# Shaping a minibinder against RecO

The starting design is a 77-residue minibinder with four helices, set against the DNA repair protein RecO from Hydrogenothermaceae.

Target: MIFIKDEAIVLRKSEVGDKDLSITVYTKTLGKENIYVKGAQIIKHPFLPVLQPFNWFKGVLIRYKEKLYIKEIDKSYNLAYNYTKDLDKLKTAIWILETFDKYTLFPDKNMFTFLKKTLYFLSKTNNLENYKLSFVIKYIYLYGIFPMISKCIKCEIDINSSNFAKFSFKKRGSICKKCSKDKKTDLTYNQILDINKLLKKDLKEIDKINIKNPESLINKLTKYLESETSL

Starting design: KLLSADEIIAELRYMADVEGNVYARDALDWVEELKAEGTFDLDGVQNGKTPEEVYDIPEEDDLKDTDPKSQEIWKLV

Co-folded model of the target and the binder:
Amino acid sequence: MIFIKDEAIVLRKSEVGDKDLSITVYTKTLGKENIYVKGAQIIKHPFLPVLQPFNWFKGVLIRYKEKLYIKEIDKSYNLAYNYTKDLDKLKTAIWILETFDKYTLFPDKNMFTFLKKTLYFLSKTNNLENYKLSFVIKYIYLYGIFPMISKCIKCEIDINSSNFAKFSFKKRGSICKKCSKDKKTDLTYNQILDINKLLKKDLKEIDKINIKNPESLINKLTKYLESETSL
Amino acid sequence: KLLSADEIIAELRYMADVEGNVYARDALDWVEELKAEGTFDLDGVQNGKTPEEVYDIPEEDDLKDTDPKSQEIWKLV
Repeated sequence: MIFIKDEAIVLRKSEVGDKDLSITVYTKTLGKENIYVKGAQIIKHPFLPVLQPFNWFKGVLIRYKEKLYIKEIDKSYNLAYNYTKDLDKLKTAIWILETFDKYTLFPDKNMFTFLKKTLYFLSKTNNLENYKLSFVIKYIYLYGIFPMISKCIKCEIDINSSNFAKFSFKKRGSICKKCSKDKKTDLTYNQILDINKLLKKDLKEIDKINIKNPESLINKLTKYLESETSL
Repeated sequence: KLLSADEIIAELRYMADVEGNVYARDALDWVEELKAEGTFDLDGVQNGKTPEEVYDIPEEDDLKDTDPKSQEIWKLV
């Protein structure tokens, strides 16, 4: 029996048999884990507040016979509480949980801090499309698959508006006019500038940045993330 | 725009039932519980109290770790 002091955010719940729940969490020190909650389908379990999606908690976990349990909760808060009436923000929070559940397996304190901050400040944004775009850009960066946008992947010269030929998701980077005759591109030079601008800005400071067609970039980057993680 | 509890529930149910979104199912269950408890409609004053006074809502600083590396990351994301 091992006691583990940790922080966690609830991603998802699943039924186990007729009586129990498995709560999928992203933890600061253990990565993605499943917490077993005996009898939670049948009785009002004292840990019911931590069974809800978006819930952040600090507490003590028990590892026993290959299962993880909650021993105690020291602090708990649902990070989505302030936007339950805002459907678009709630849908965004759902998408954030899905992203973390699908792809984020290993412990990473930077990724945990990112999840916590992203869910918390979603309530405060006045530019949800920029917020969603910033999320996926930063997620790709923290995941470790951010493409080389600033230099040609072939000759390593700095990319600018005059020498840019194309960007390729498959090759994970930009290619200059000298290294490519083909100008068919996955991203325009202006889209690359927009991505770099948002990457470098705090999530709290992105509302006023003017991005042309942020939804197109969100879709392209989401597709990139899916392709890089599915194999 | 802000929606009523019933409007949010209807949209989440569509996502869960029609789109098969398991994360929306979990959110639906949570919102239904908030409605049943009478906590969903706390938009401001309830019996002279704000939602912050009822639900010990953390400040930004309460969510940050205290070590320098974690605080540095907090600023960058």

The binder's first helix lies along target L87, L90 and I94. Its second places W30 among target P53, F54 and Y81, while the third and fourth reach toward target Y77 and the helix bearing K116, K117 and Y120. All structures and binding effects here come from computation, not experiment.

## 1. Positions 43, 74 and 77

What do D43->L, W74->Y and V77->L do to the binder? Together they are predicted to be tolerated, and the start remains the working design. Loop residue 43 only grazes the target either way. In helix 4, Y74 gives up tryptophan's contacts with target T113, K117 and F121, but the terminal L77 keeps a hydrophobic contact with target F114.

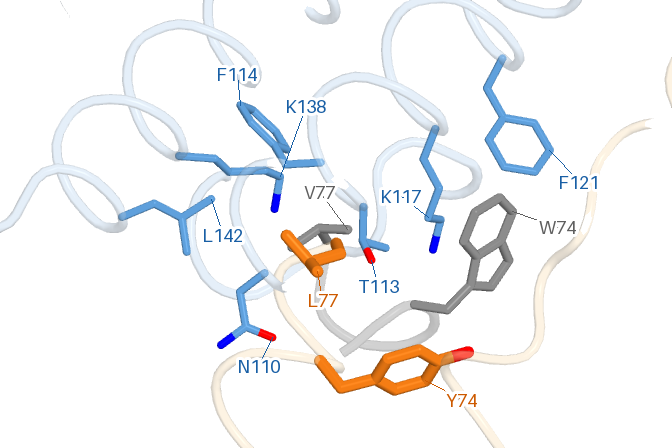
V77->L and W74->Y near target T113, F114 and K117, with old side chains gray, new ones orange and target residues blue. Only one of the repeated predictions is pictured each time, with dashes for its possible hydrogen bonds; only those that persist from model to model count as bonds in the text.

## 2. Position 11

Does E11->Q, in helix 1, matter? The modelled interface holds steady, and the change is set aside. Both side chains rest against target L87, suggesting that this contact needs no negative charge.

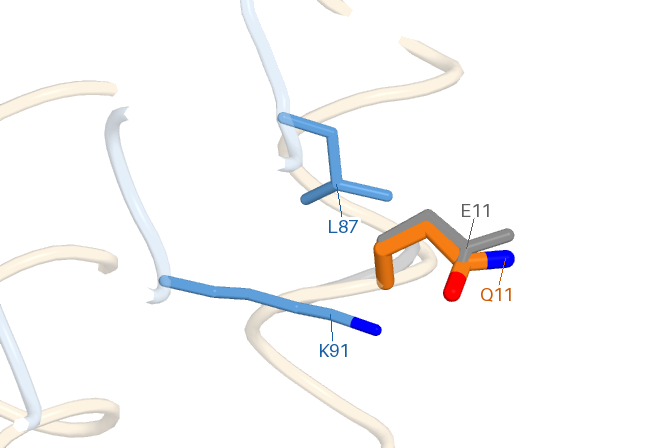
E11->Q beside target L87 and K91.

## 3. Positions 8, 30 and 63

How does the binder fare with I8->V, W30->M and L63->T? It ranks about level, so none is kept. V8 loses isoleucine's hold on target L87, and T63 leaves target W56, K116 and Y120. M30 still covers target Q52, P53, F54 and Y81, though the pose shifts. The contacts do not explain why so much trimming costs so little.

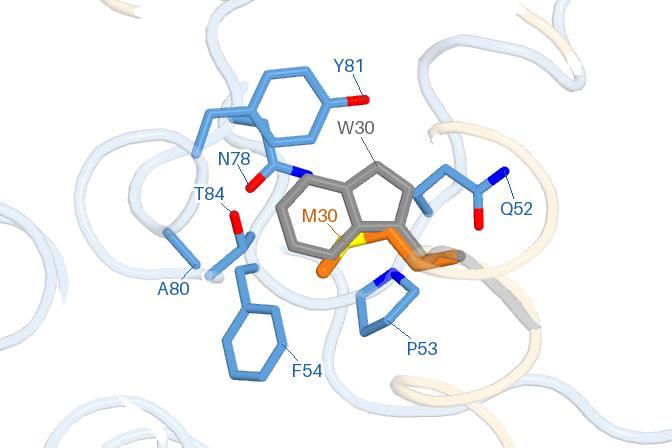
W30->M among target P53, F54 and Y81.

## 4. Positions 1 and 63

What follows from K1->P and L63->K? Predicted binding is little altered, and the working design stands. The binder's first residue only brushes target K85 in either form. K63, like threonine before it, finds no stable partner, so leucine's packing from helix 3 seems dispensable.

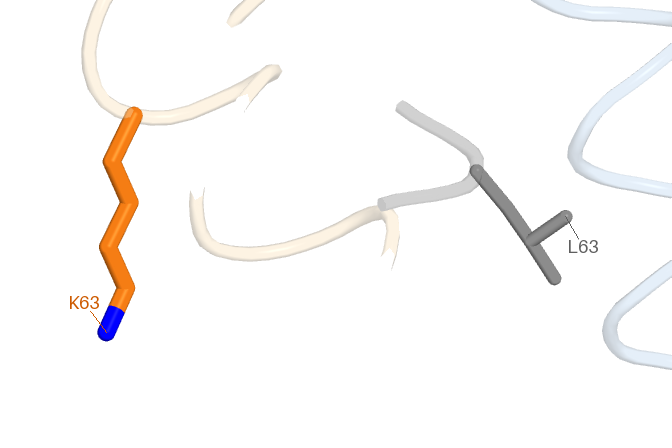
L63->K, with the old binder overlaid on the new pose and no target residue near enough to draw.

## 5. Positions 72 and 74

What happens with E72->A and W74->F in helix 4? The modelled interface improves, and both enter the working design. Where glutamate had no lasting contact, A72 touches target Y141 and hydrogen-bonds through its backbone to target K138. F74 stays on target K117, releases T113 and F121, and forms a backbone bond with target D202. Smaller side chains may let the helix settle differently, but neither change can be credited alone.

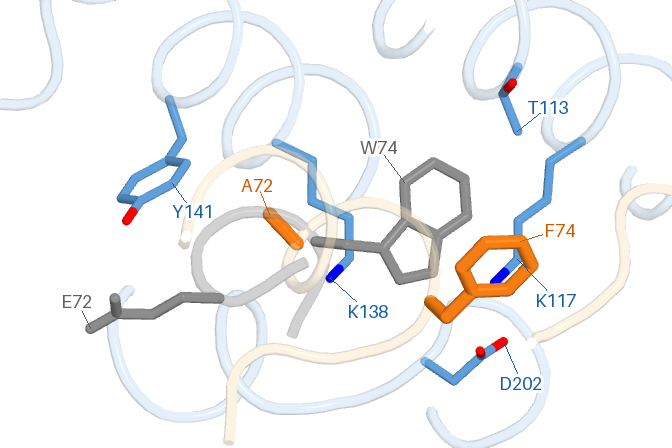
W74->F and E72->A near target K117, K138, Y141 and D202, with the old binder overlaid on the new pose.

## 6. Positions 55 and 68

Do Y55->M and P68->A make a difference? They are predicted to be tolerated and are not carried forward. By now the binder's Y55, in helix 3, sits against target W56, L79, K116 and Y120. Methionine retains that packing except at Y120, perhaps because it is also long and hydrophobic. A68 loses only proline's faint touch on target Y141.

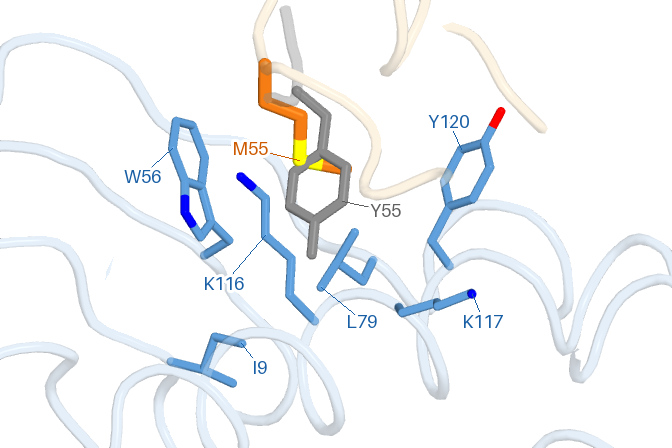
Y55->M beside target W56, L79, K116 and Y120.

## 7. Positions 54, 58 and 76

What comes of V54->I, P58->M and L76->M? The combination is predicted to strengthen binding and becomes the working design. The pose shifts, and I54 packs against target Y77, which valine only skimmed. Proline 58 lay on target T113, K116 and K117, whereas M58 reaches target W56, L79, K116 and Y120. In helix 4, M76 keeps target L199, adds Y141 and makes a backbone bond to K138. Longer nonpolar side chains plausibly fill these surfaces better, though their separate contributions are unknown.

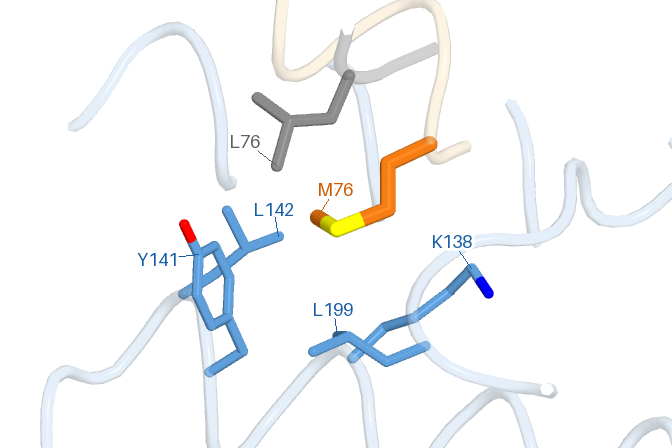
L76->M among target K138, Y141, L142 and L199, with the old binder overlaid on the new pose.

## 8. Positions 11 and 44

How do E11->K and G44->P affect the design? Its rank hardly moves, so both are dropped. K11 still leans on target L87 despite the reversed charge. In the central loop, P44 sits closer against target Y81 and N82 than glycine did, but binder D41 loses its salt bridge to target K85, a possible trade-off.

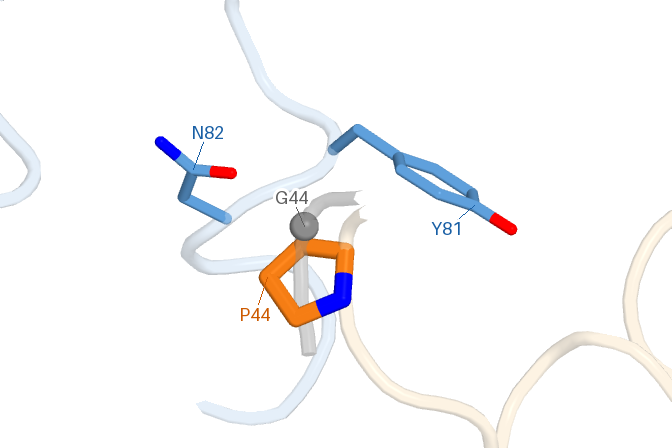
G44->P next to target Y81 and N82.

## 9. Positions 39 and 77

What is the effect of T39->W and V77->E? The pair is predicted to be damaging and is discarded. Loop residue W39 preserves threonine's backbone bond to target Y81. E77, however, loses valine's contact with target F114. Since leucine kept that contact in step 1, a charge probably suits this aromatic site poorly, although the tryptophan may also contribute.

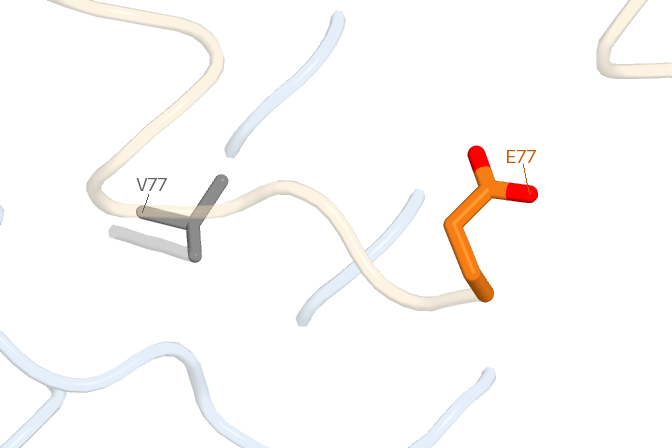
V77->E, with the old binder overlaid on the new pose and no target residue within drawing range.

## 10. Positions 26, 34 and 67

Where do D26->S, L34->A and D67->K leave the binder? It ranks lower, and the working design is retained. In helix 2, S26 keeps the hydrogen bond to the backbone of target K13, but A34 no longer reaches target Y81. The charge reversal at loop position 67 removes a salt bridge to target K109, and binder D65 loses its own bridge to that lysine. Any of the changes could be responsible.

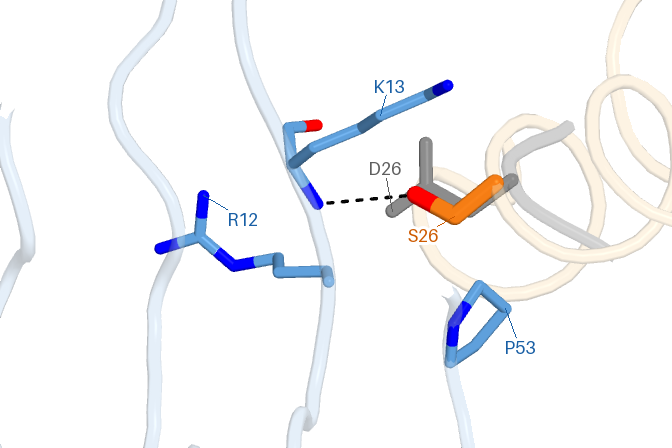
D26->S beside target R12, K13 and P53.

## 11. Positions 3 and 61

What do L3->K and D61->E bring? The predicted effect is neutral, and neither is adopted. K3 keeps leucine's contact with target L87 and its bond to target K85, which runs between backbones and needs no particular side chain. In helix 3, E61 preserves the salt bridge to target K58 while escaping the like charge of target E7, with no evident gain.

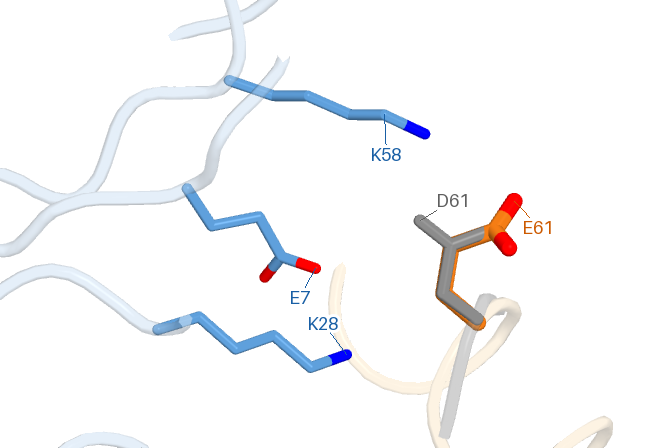
D61->E near target E7, K28 and K58.

## 12. Positions 3, 11 and 49

And if L3->K comes with E11->H and K49->F? The modelled interface is about as good as before, leaving the working design in place. K3 and H11 both maintain contact with target L87. Loop residue 49 moves from target Y77 to K75, apparently swapping one packing partner for another.

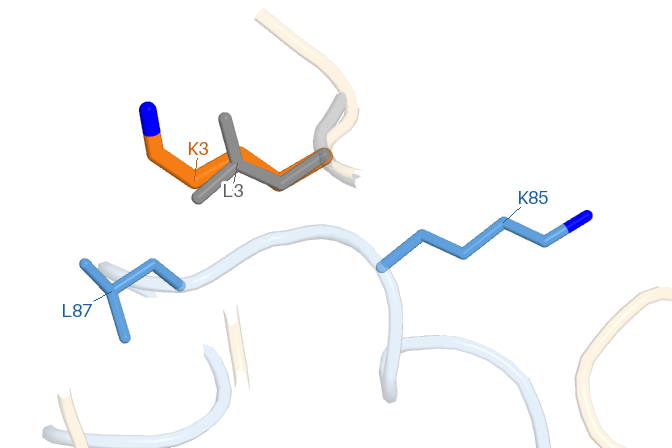
L3->K beside target K85 and L87.

## 13. Positions 24, 30 and 41

How does the interface respond to A24->Y, W30->Y and D41->Q? These are predicted to be tolerated, and they go no further. Y24 extends from helix 2 onto target K91 and I94, where alanine hardly reached. Y30 releases target A80 and Y81 but still covers P53 and F54 and hydrogen-bonds to N78. Q41 exchanges a salt bridge with target K85 for packing on Y81. Gains and losses may cancel.

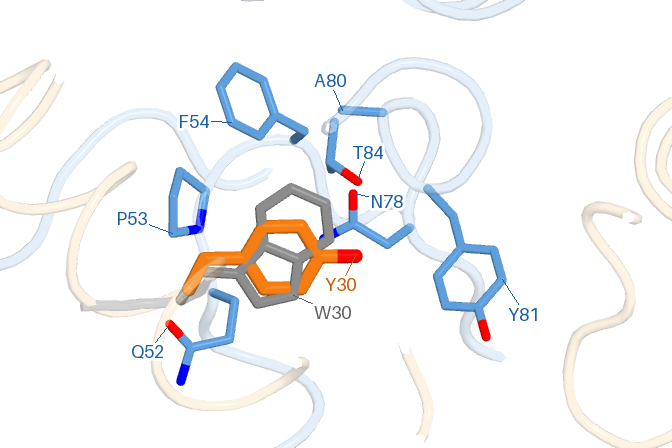
W30->Y among target P53, F54, N78 and Y81.

## 14. Position 59

What does E59->M do in helix 3? It is predicted to improve binding and joins the working design. Glutamate only grazed target K117, while methionine lies against both K116 and K117. Lysines have long hydrocarbon stems, so a nonpolar partner may suit them better here than an acid that forms no salt bridge. New hydrogen bonds also link binder D62 to target T113 and binder S70 to target K109.

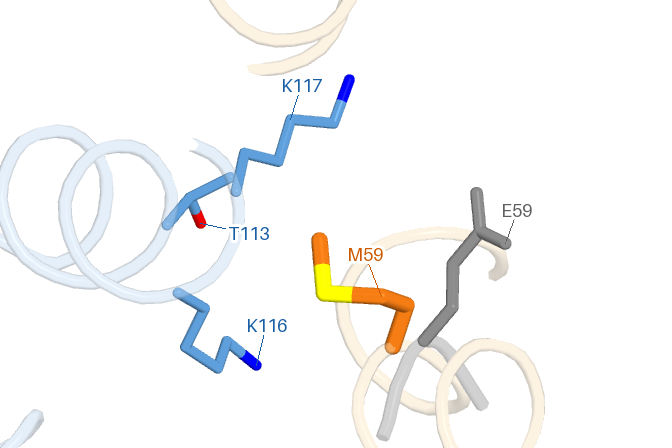
E59->M against target T113, K116 and K117.

## 15. Positions 34, 49 and 54

What results from L34->A, K49->A and I54->V? They are predicted to impair binding and are left behind. A49 and V54 both still touch target Y77, with V54 also meeting Y120. A34 again loses target Y81. Its presence here and in step 10 suggests that the leucine matters, though it is never changed alone.

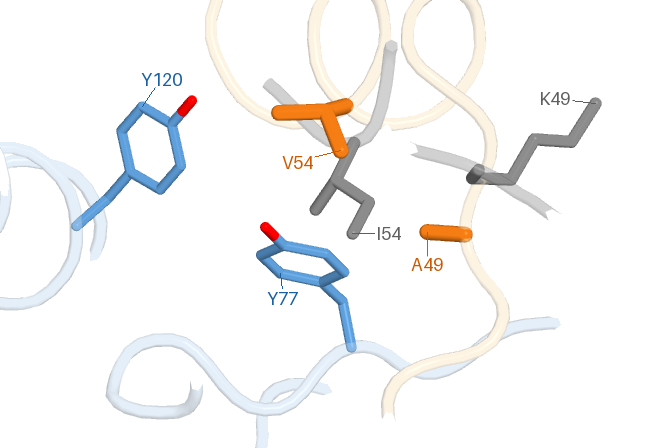
I54->V and K49->A near target Y77 and Y120.

## 16. Positions 11 and 57

How do E11->R and I57->E play out? The design ranks much the same, and neither is kept. R11 stays on target L87 but brings a like charge near target K91. In helix 3, E57 gives up isoleucine's packing on target K75, yet stays against Y77 and hydrogen-bonds to it, which may compensate.

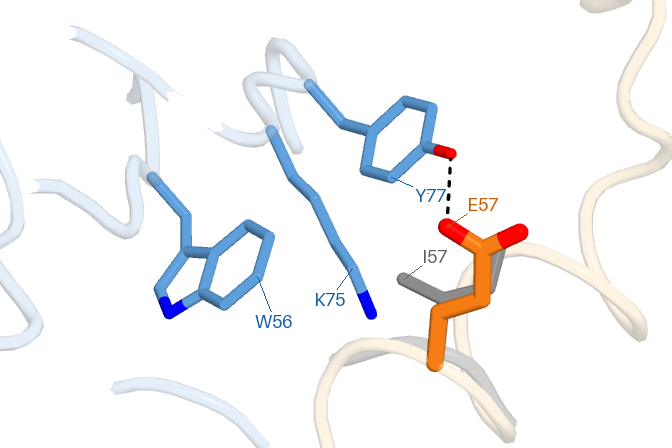
I57->E beside target W56, K75 and Y77.

## What RecO wants from a binder

The best design comes from step 14 and carries V54->I, P58->M, E59->M, E72->A, W74->F and L76->M. It ranks far higher than the start, with a confidently predicted interface.

Final design: KLLSADEIIAELRYMADVEGNVYARDALDWVEELKAEGTFDLDGVQNGKTPEEIYDIMMEDDLKDTDPKSQAIFKMV

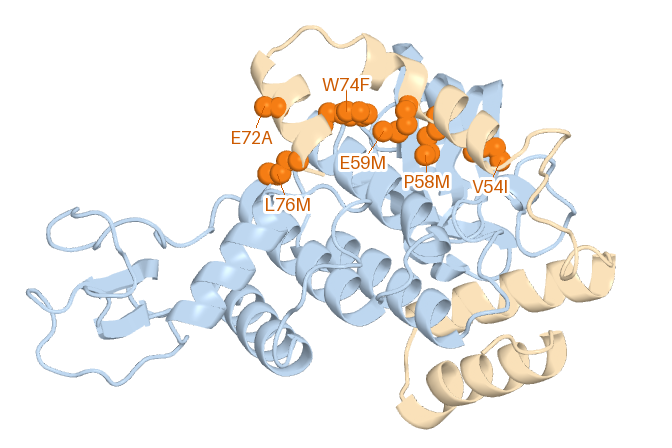
The final complex, with the target pale blue, the binder pale orange and side chains that differ from the start as orange spheres.

The predictions favor nonpolar packing from helix 3: I54 on target Y77, M58 among target W56, L79 and Y120, and M59 along target K116 and K117. Only M59 shows its benefit in isolation. At the binder's far end, they favor the combination of a small residue at 72, phenylalanine at 74 against target K117, methionine at 76 by target Y141 and L199, and a hydrophobic residue at 77 on target F114.

In helix 2, position 30 covers target P53 and F54 with tryptophan, tyrosine or methionine, while Y23 hydrogen-bonds to target D101 and D29 pairs with target K13. Position 11 accepts varied polar side chains, and position 3 accepts lysine. The predictions caution against shortening L34, placing an acid at 77 or reversing the charge at 67, each seen only alongside other changes.